Nanobody design against a Rhodovibrio RidA family protein

The target was a RidA family protein from Rhodovibrio, or possibly one domain of it. The site was a largely helical surface bordered by loops, where nonpolar side chains mixed with small polar ones. All structures and outcomes described here were predicted by a model, and none was measured.

Target sequence: MERLRDPELDTGTTPLSHAVIDDRYVFVSGLVVADTPAAATALGDVATETQAVMTALATLLGRLDLSLAHVVRVTAHLRDLAEMPAFDRAYAAFFPNGQYPARTCVEVARLVGDCRVEITATARRH

Starting nanobody, a 113-residue VHH: DVQLVESGGGLVQPGGSLRLSCAASESLFGDFLDAWYRQGPGEQRELVAVIFPDDFEIYADSVKGRFTISRDNAKNMVYLLMSNLRPEDTAVYYCNRFGAKPWGQGTQVTVSS

Structure prediction before any mutation:
């Protein structure tokens, strides 16, 4: 079992690994735009936050020679479910063949960094 | 199937500039996100820049402020304008849609003193 710290994610001293990896699965910690390189340009808009978070997820998986096609489960936390259509449009662009992972999407009272989107993902290596 | 072909690489001095091109066989760039990647000697392939259908752009920290991704839908082209090049930018550069297409041969960029 391996624990990954992604050099492009800034989570400071928060007690987490960016991913935990076993023989079969990769468990990715919740990603918010505030921890990504795009924070200054993307924060506060659900579409640009989704674009930044999904790009960070793909980048992390790429370090493991995986892609978004390997993602089997997504949990999406939105500050406001009224924004789900805009979230879905941005999210769907990352799956050009319509091959979506299983997903749960809920509204939450607050997210770290006043973000509008958090995504947690599990990928299967094989 | 849409084929993606990279070009525009070469040998350049530090501080120099290059423009890479990614040509598609059909006019589909504006409907999907497109990305540039690079792979240095003995390194894993890494994402460099992304352009989204709404023209939002995301860059890796290592290239932010120096590289610009752009798209010309009329010509079926995606570009990477690289400025202020450094030796660590030496790599084979690839365009792709987040791994949705087979990887091409790429285009070699070499930054040497």
């Amino acid at each position: 079992m391996e624990r990954l710290r992604d050099p492009e994610l800034d989570t400071g001293t928060t007690p987490l690994s960016h991913a935990v990896i076993d023989d079969r699965y990769v468990f990715v910690s919740g990603l918010v735009v505030a921890d990504t390189p795009a924070a200054a340009t993307a924060l506060g808009d659900v579409a640009t936050e989704t674009q930044a978070v999904m790009t960070a997820l793909a980048t992390l998986l790429g370090r493991l020679d995986l892609s978004l096609a390997h993602v089997v489960r997504v949990t999406a936390h939105l500050r406001d479910l009224a924004e789900m259509p805009a979230f879905d449009r941005a999210y769907a662009a990352f799956f050009p063949n319509g091959q979506y992972p299983a997903r749960t999407c809920v509204e939450v009272a607050r997210l770290v960094g006043d973000c509008r989107v958090e995504i947690t993902a599990t990928a299967r290596r094989h | 199937d849409v084929q993606l072909v990279e070009s525009g690489g070469g040998l350049v001095q530090p501080g120099g500039s290059l423009r890479l091109s990614c040509a598609a066989s059909e006019s589909l760039f504006g409907d999907f996100l497109d990305a540039w990647y690079r792979q240095g000697p003995g390194e894993q392939r890494e994402l460099v820049a992304v352009i989204f259908p709404d023209d939002f752009e995301i860059y890796a920290d290592s290239v932010k402020g120096r590289f610009t991704i752009s798209r010309d839908n009329a010509k079926n082209m995606v570009y990477l304008l690289m400025s202020n090049l450094r030796p660590e930018d030496t790599a084979v550069y690839y365009c792709n849609r987040f791994g949705a297409k087979p990887w091409g041969q790429g285009t070699q960029v070499t930054v040497s003193s």

Residues are numbered sequentially along each chain, without an antibody numbering scheme. At the start, the binder's CDR2 residues Phe52, Asp54, Phe56 and Ile58 gathered around target Gln51. Phe98 in CDR3 lay against target Thr55, Ala58 and Phe94, while CDR1 met the target's Ala93 to Pro96 stretch. Framework Gln44 and Lys64 hydrogen-bonded to the target backbone at Arg63 and Pro37, respectively. At each step, a script mutated the incumbent, the best design so far, and the variant was compared with it.

Step 1. Tyr59Trp in CDR2 and Phe98Leu in CDR3 together raised computed binding, and both were kept. Trp59 only grazed target Pro37, as the tyrosine had. Leu98 retained target Thr55 and Phe94 but gave up Ala58. The pose shifted: binder Tyr37 gained a hydrogen bond to target Thr59, and the binder's Arg45 backbone gained one to target Arg63. Meanwhile, binder Leu33 left target Ala93 and binder Asp61 left target Pro37. The comparison could not credit either mutation alone.

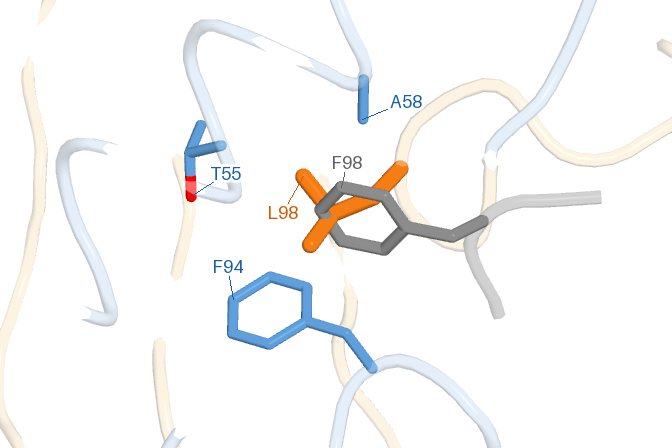
Phe98Leu beside target Thr55, Ala58 and Phe94, with the old side chain gray, the new one orange and target residues blue, as in all close-ups. Dashes in these pictures mark polar contacts in a single prediction; the text counts only contacts that most of the models share.

Step 2. Phe56Met in CDR2 was predicted to be harmful. The incumbent's ring rested against target Thr41, Ala42 and Thr48, whereas methionine reached Thr48 and Gln51. A flexible chain probably covered the small threonine and alanine side chains less well than a broad, rigid ring. Phe56 stayed.

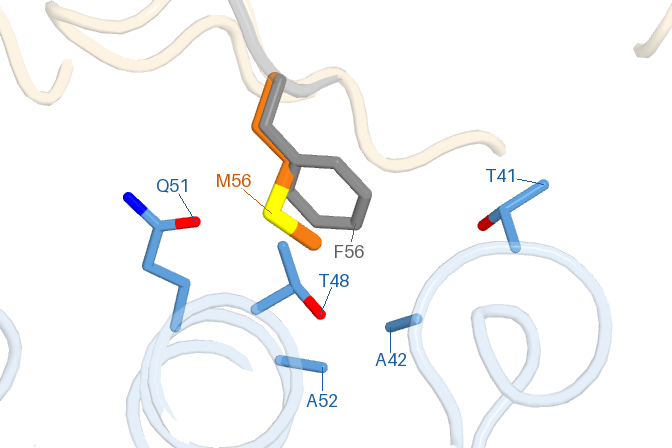
Phe56Met with target Thr41, Ala42, Thr48, Gln51 and Ala52.

Step 3. With Phe52Leu in CDR2 and Arg97Lys in CDR3, computed binding fell sharply, and both were discarded. The model could no longer place the nanobody reliably. Phe52 had spanned target Gln51 and Phe94, while Arg97 had no consistent partner on the target. Losing the aromatic ring was a plausible cause, though the arginine might have supported the binder's own loop.

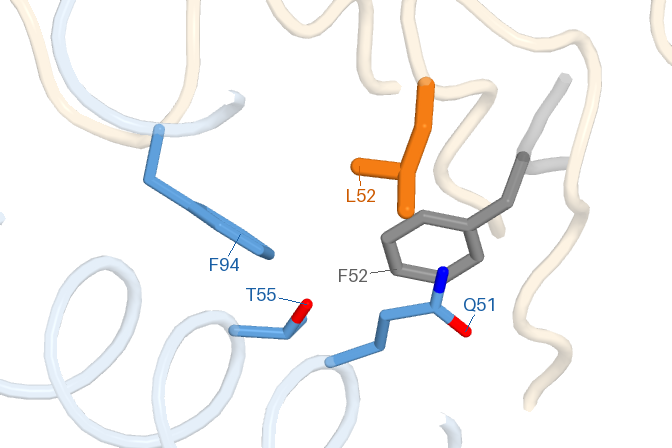
Phe52Leu with target Gln51, Thr55 and Phe94.

Step 4. Phe56Tyr combined with Arg97Met had a strongly negative predicted effect, and the incumbent stood. Like methionine before it, Tyr56 touched target Thr48 and Gln51 but missed Thr41 and Ala42. Its hydroxyl may have fitted that patch poorly. Neither arginine nor methionine at binder position 97 engaged the target consistently, so the contacts could not show how much that mutation mattered.

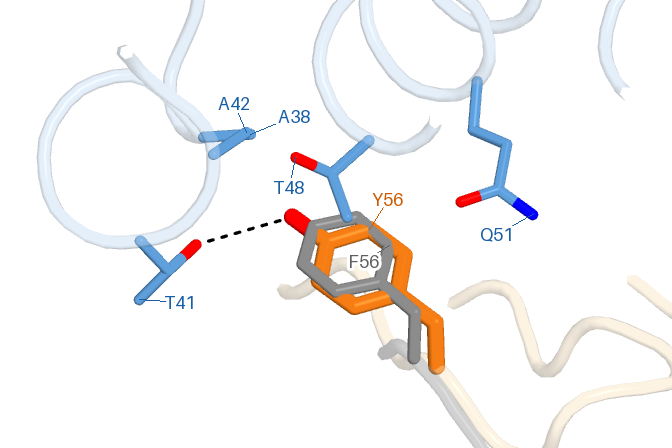
Phe56Tyr with target Ala38, Thr41, Ala42, Thr48 and Gln51.

Step 5. Asp54His in CDR2 lowered computed binding and was dropped. The aspartate had hydrogen-bonded to target Gln51, a natural pairing of carboxylate and amide, but histidine found no lasting partner. Binder Tyr37 also lost target Thr59, and binder Phe56 lost target Thr41. The short polar link therefore seemed to help seat the surrounding interface.

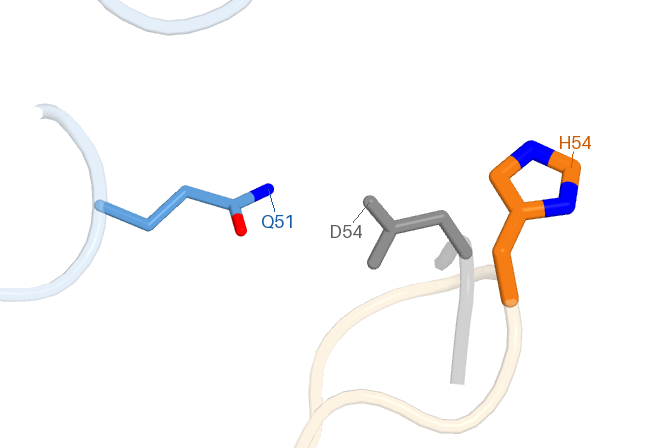
Asp54His beside target Gln51.

Step 6. Phe52Met and Leu98Thr together were predicted to be very harmful, so neither was retained. No reliable binding arrangement emerged. Both original side chains had leaned on target Phe94, with Phe52 also reaching Gln51 and Leu98 reaching Thr55. Replacing a ring with a flexible chain and a leucine with a smaller polar residue probably weakened this hydrophobic cluster, although their shares could not be separated.

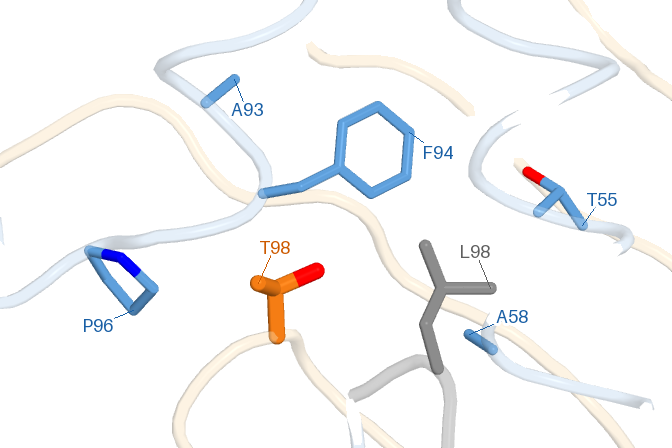
Leu98Thr, overlaid on the incumbent's pose, with target Thr55, Ala58, Ala93, Phe94 and Pro96.

Step 7. For Gly99Met in CDR3, the predicted effect was negative, and glycine stayed. It had only brushed target Ser67, whereas methionine lay against target Ala58 and Gly62. The added contact did not explain the decline. Perhaps the loop needed glycine's backbone freedom, or had too little room for a long side chain.

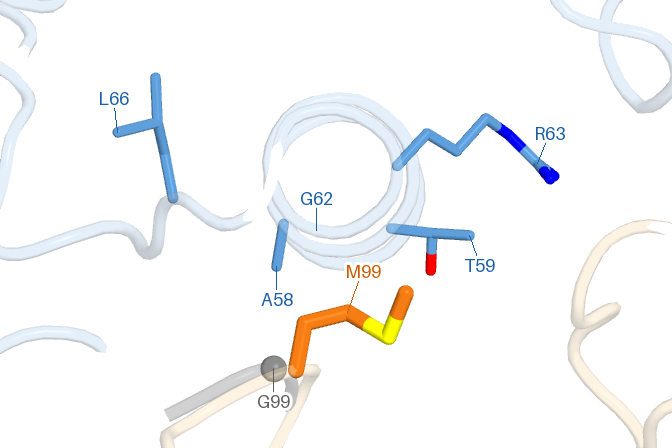
Gly99Met with target Ala58, Thr59, Gly62, Arg63 and Leu66.

Step 8. Ala100Tyr in CDR3 was predicted to be helpful and entered the incumbent. Alanine had just skimmed target Ser67. Tyrosine settled against target Leu68, Ala69 and Pro96 and hydrogen-bonded to the backbone of Phe94, a good use of a nonpolar ring with a polar tip. These gains apparently outweighed the loss of the links from binder Tyr37 to target Thr59 and from binder Arg45 to target Arg63.

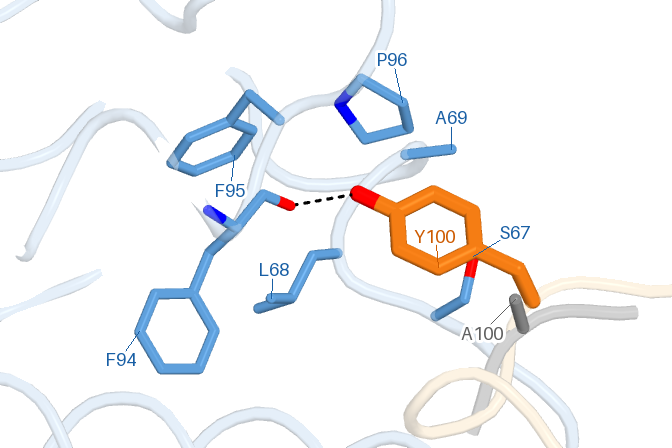
Ala100Tyr with target Ser67, Leu68, Ala69, Phe94, Phe95 and Pro96.

Step 9. Ile58Pro in CDR2, together with Tyr100Trp, sent computed binding steeply down, and both were rejected. The model found no dependable placement. Ile58 had covered target Ala38, Ala52 and Thr55, and proline could have both uncovered them and distorted the binder's backbone. Tryptophan was bulkier than Tyr100 and lacked its hydroxyl. Either change might have been responsible.

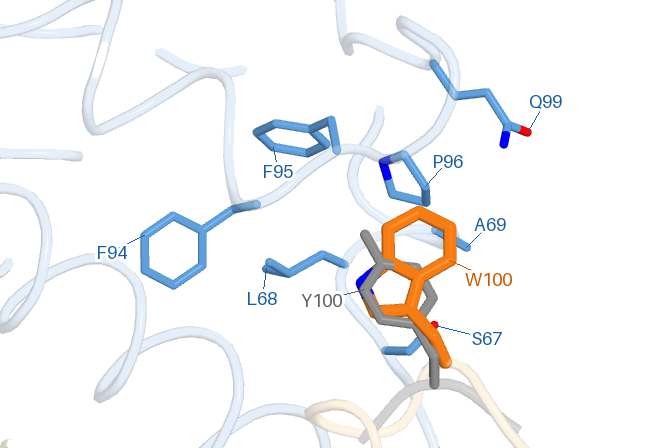
Tyr100Trp with target Ser67, Leu68, Ala69, Phe94, Phe95, Pro96 and Gln99.

Step 10. Trp59Tyr and Tyr100Val had a negative predicted effect, leaving the incumbent unchanged. Valine kept target Pro96 but lost Leu68, Ala69 and the hydrogen bond to the Phe94 backbone, as might be expected of a short nonpolar side chain. Tyr59 lost the faint contact with target Pro37. Binder Phe32 and Pro53 picked up target Ala93, evidently without compensating.

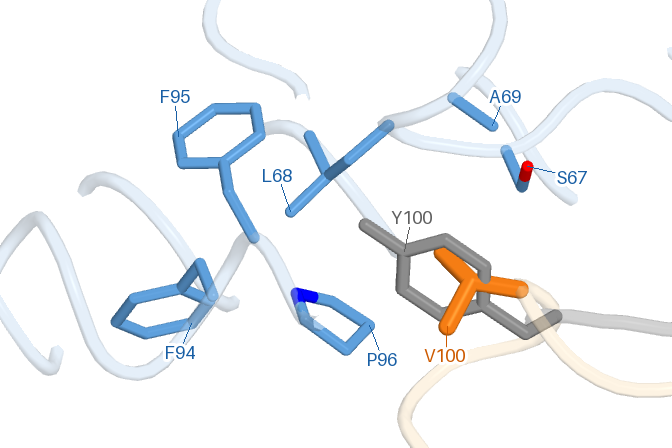
Tyr100Val with target Ser67, Leu68, Ala69, Phe94, Phe95 and Pro96.

Step 11. Computed binding went up with Phe32Ile in CDR1 and Lys101Pro in CDR3, and both were carried forward. Neither residue at binder position 32 held a consistent target contact. Lys101 had formed a salt bridge with target Asp65, while proline only grazed target Ser67, so the contacts did not account for the gain. Proline may have steadied the loop beside Tyr100, but it was never tested alone.

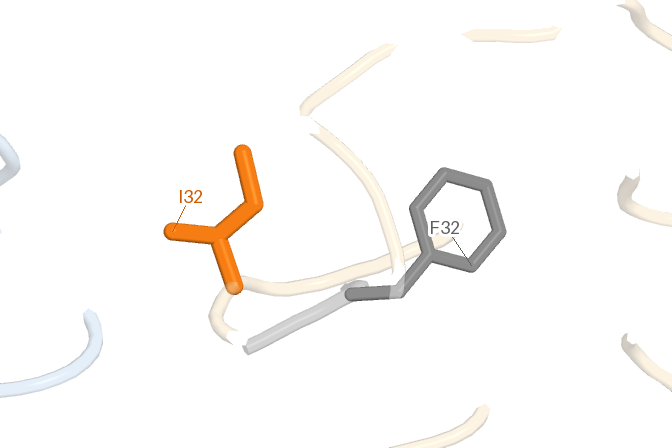
Phe32Ile, with no target residue near enough to be drawn.

Step 12. Leu33Val in CDR1, paired with Trp59Tyr, was predicted to be strongly harmful, and the pair was discarded. Valine kept leucine's contact with target Phe94 and added Ala93, including a hydrogen bond between the backbones. Binder Ile32 and Pro53 also reached target Ala93, but binder Ile58 lost target Thr55. Neither residue at binder position 59 engaged the target consistently. These contacts offered little explanation for so large a decline.

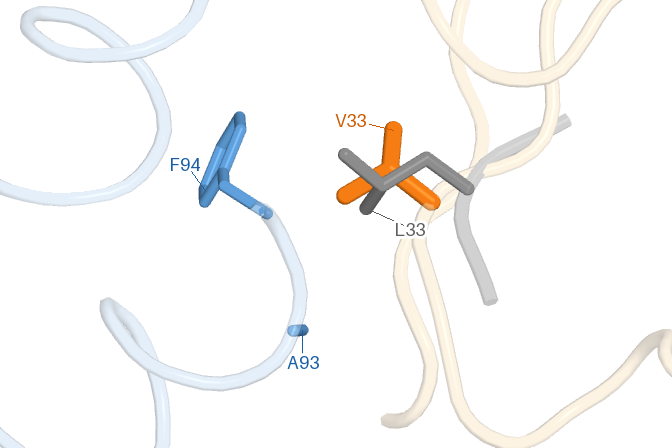
Leu33Val beside target Ala93 and Phe94.

Step 13. Leu33Val with Ile58Leu was predicted to be harmless but no help, so the incumbent remained. Val33 again touched target Ala93 and Phe94 and made the backbone hydrogen bond, and binder Pro53 gained target Ala93. Leu58 held target Ala52 and Thr55 but lost Ala38. Binder Gln44 lost its bond to target Arg63, and binder Phe56 left target Thr41. Gains and losses seemed to balance, which cast suspicion on Trp59Tyr in the previous step.

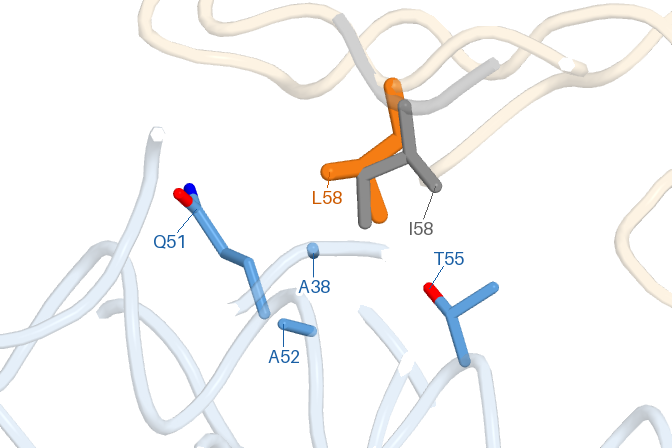
Ile58Leu with target Ala38, Gln51, Ala52 and Thr55.

Step 14. The predicted effect of Leu98Thr plus Tyr100Ser was severely negative, and neither was kept. The nanobody had no credible placement. In this incumbent, Leu98 covered target Thr55, Ala58 and Phe94, while Tyr100 reached Leu68, Ala69 and Pro96. Small polar replacements probably removed too much nonpolar surface, and serine's hydroxyl was unlikely to reach as far as tyrosine's.

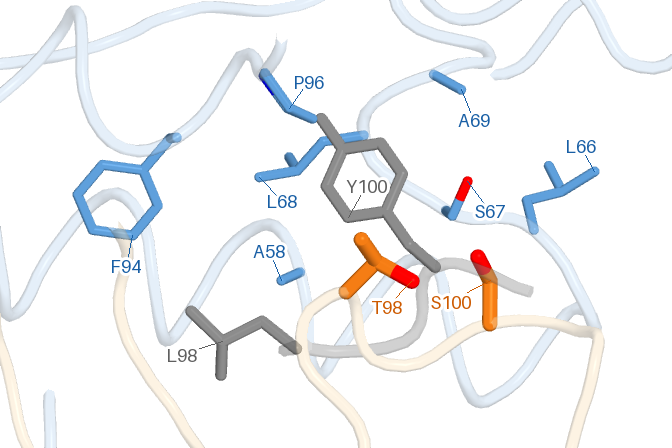
Tyr100Ser and Leu98Thr, overlaid on the incumbent's pose, with target Ala58, Leu66, Ser67, Leu68, Ala69, Phe94 and Pro96.

Step 15. Gly99Arg and Tyr100Met brought computed binding far down and were dropped. Again the model could not settle on an arrangement. Arginine put a long, charged side chain where glycine had only brushed target Ser67, and methionine removed the ring and hydroxyl of Tyr100. This step could not distinguish their effects.

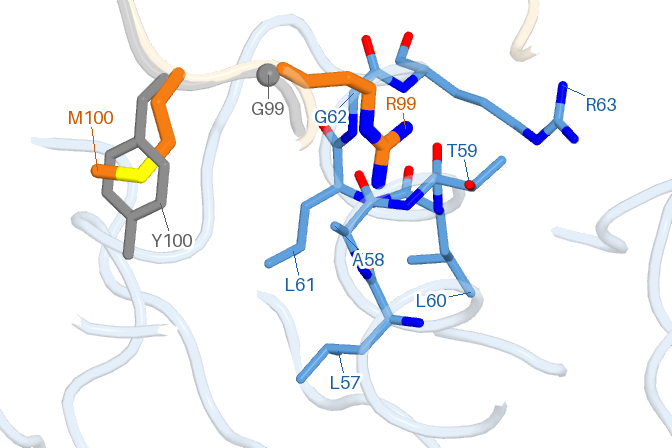
Tyr100Met and Gly99Arg, overlaid on the incumbent's pose, with the target stretch from Leu57 to Arg63.

Step 16. Tyr100Met alone was predicted to be very harmful, and tyrosine stayed. The placement was again unreliable, so this mutation could suffice to explain the previous result. Hydrophobic bulk apparently could not replace the ring against target Leu68, Ala69 and Pro96 and the bond to the Phe94 backbone. Still, alanine and valine had allowed a placement in earlier backgrounds, so the severity may have depended on context.

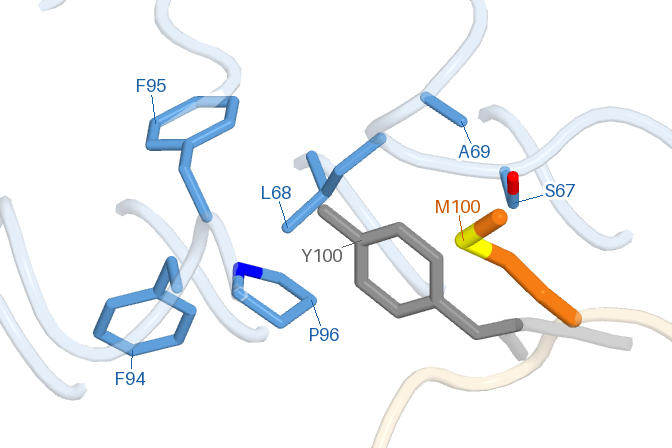
Tyr100Met, overlaid on the incumbent's pose, with target Ser67, Leu68, Ala69, Phe94, Phe95 and Pro96.

Step 17. Trp59Tyr alone had a large negative predicted effect, and tryptophan was retained. Neither side chain touched the target consistently, yet binder Phe56 lost target Thr41 and binder Ile58 lost target Thr55, while binder Ile32 gained target Ala93. Tryptophan may have acted indirectly by holding CDR2 in position. This mutation could account for step 12 and may have contributed to steps 10 and, in reverse, 1.

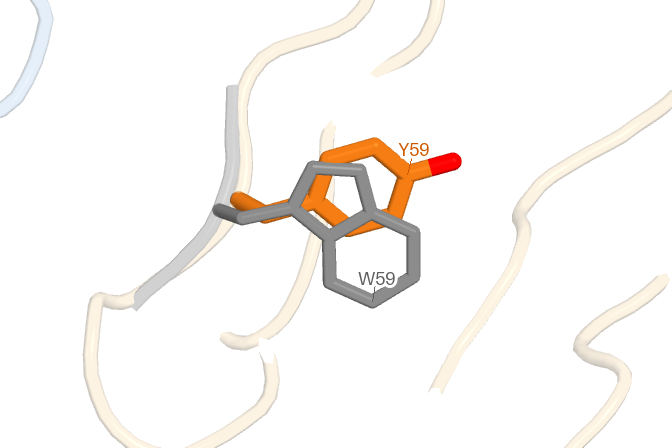
Trp59Tyr, with no target residue within drawing distance.

The best design overall came from step 11 and carried Phe32Ile, Tyr59Trp, Phe98Leu, Ala100Tyr and Lys101Pro. Its computed binding was far above the starting design's, and its interface was predicted with confidence.

Final sequence: DVQLVESGGGLVQPGGSLRLSCAASESLFGDILDAWYRQGPGEQRELVAVIFPDDFEIWADSVKGRFTISRDNAKNMVYLLMSNLRPEDTAVYYCNRLGYPPWGQGTQVTVSS

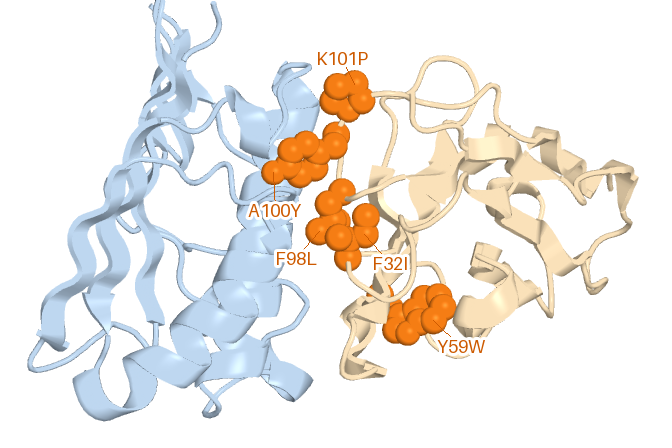
The whole final complex, with the target pale blue, the binder pale orange and side chains that differ from the start as orange spheres.

The predictions favored a binder that surrounded target Phe94 with nonpolar side chains and added a few well-placed hydrogen bonds. Binder Leu33, Phe52 and Leu98 supplied that cover, while Tyr100 bonded to the Phe94 backbone and laid its ring against target Leu68, Ala69 and Pro96. Along the target's helical face, they favored phenylalanine at binder position 56 over Thr41, Ala42 and Thr48, a short hydrogen-bond acceptor at 54 for Gln51, and a branched aliphatic residue at 58 over Ala52 and Thr55. Framework Gln44 added a bond to the target's Arg63 backbone. Tryptophan at binder position 59 was preferred despite lacking a consistent target contact.

The clearest mutations to avoid, each predicted to be harmful on its own, were Asp54His, Phe56Met, Trp59Tyr, Gly99Met and Tyr100Met. Losing the ring at binder position 52, replacing Arg97, or placing proline at 58 or threonine at 98 also looked unfavorable, though only in combinations. The predictions favored preserving the aromatic contacts and the residues that appeared to position them over simply adding contact with the target.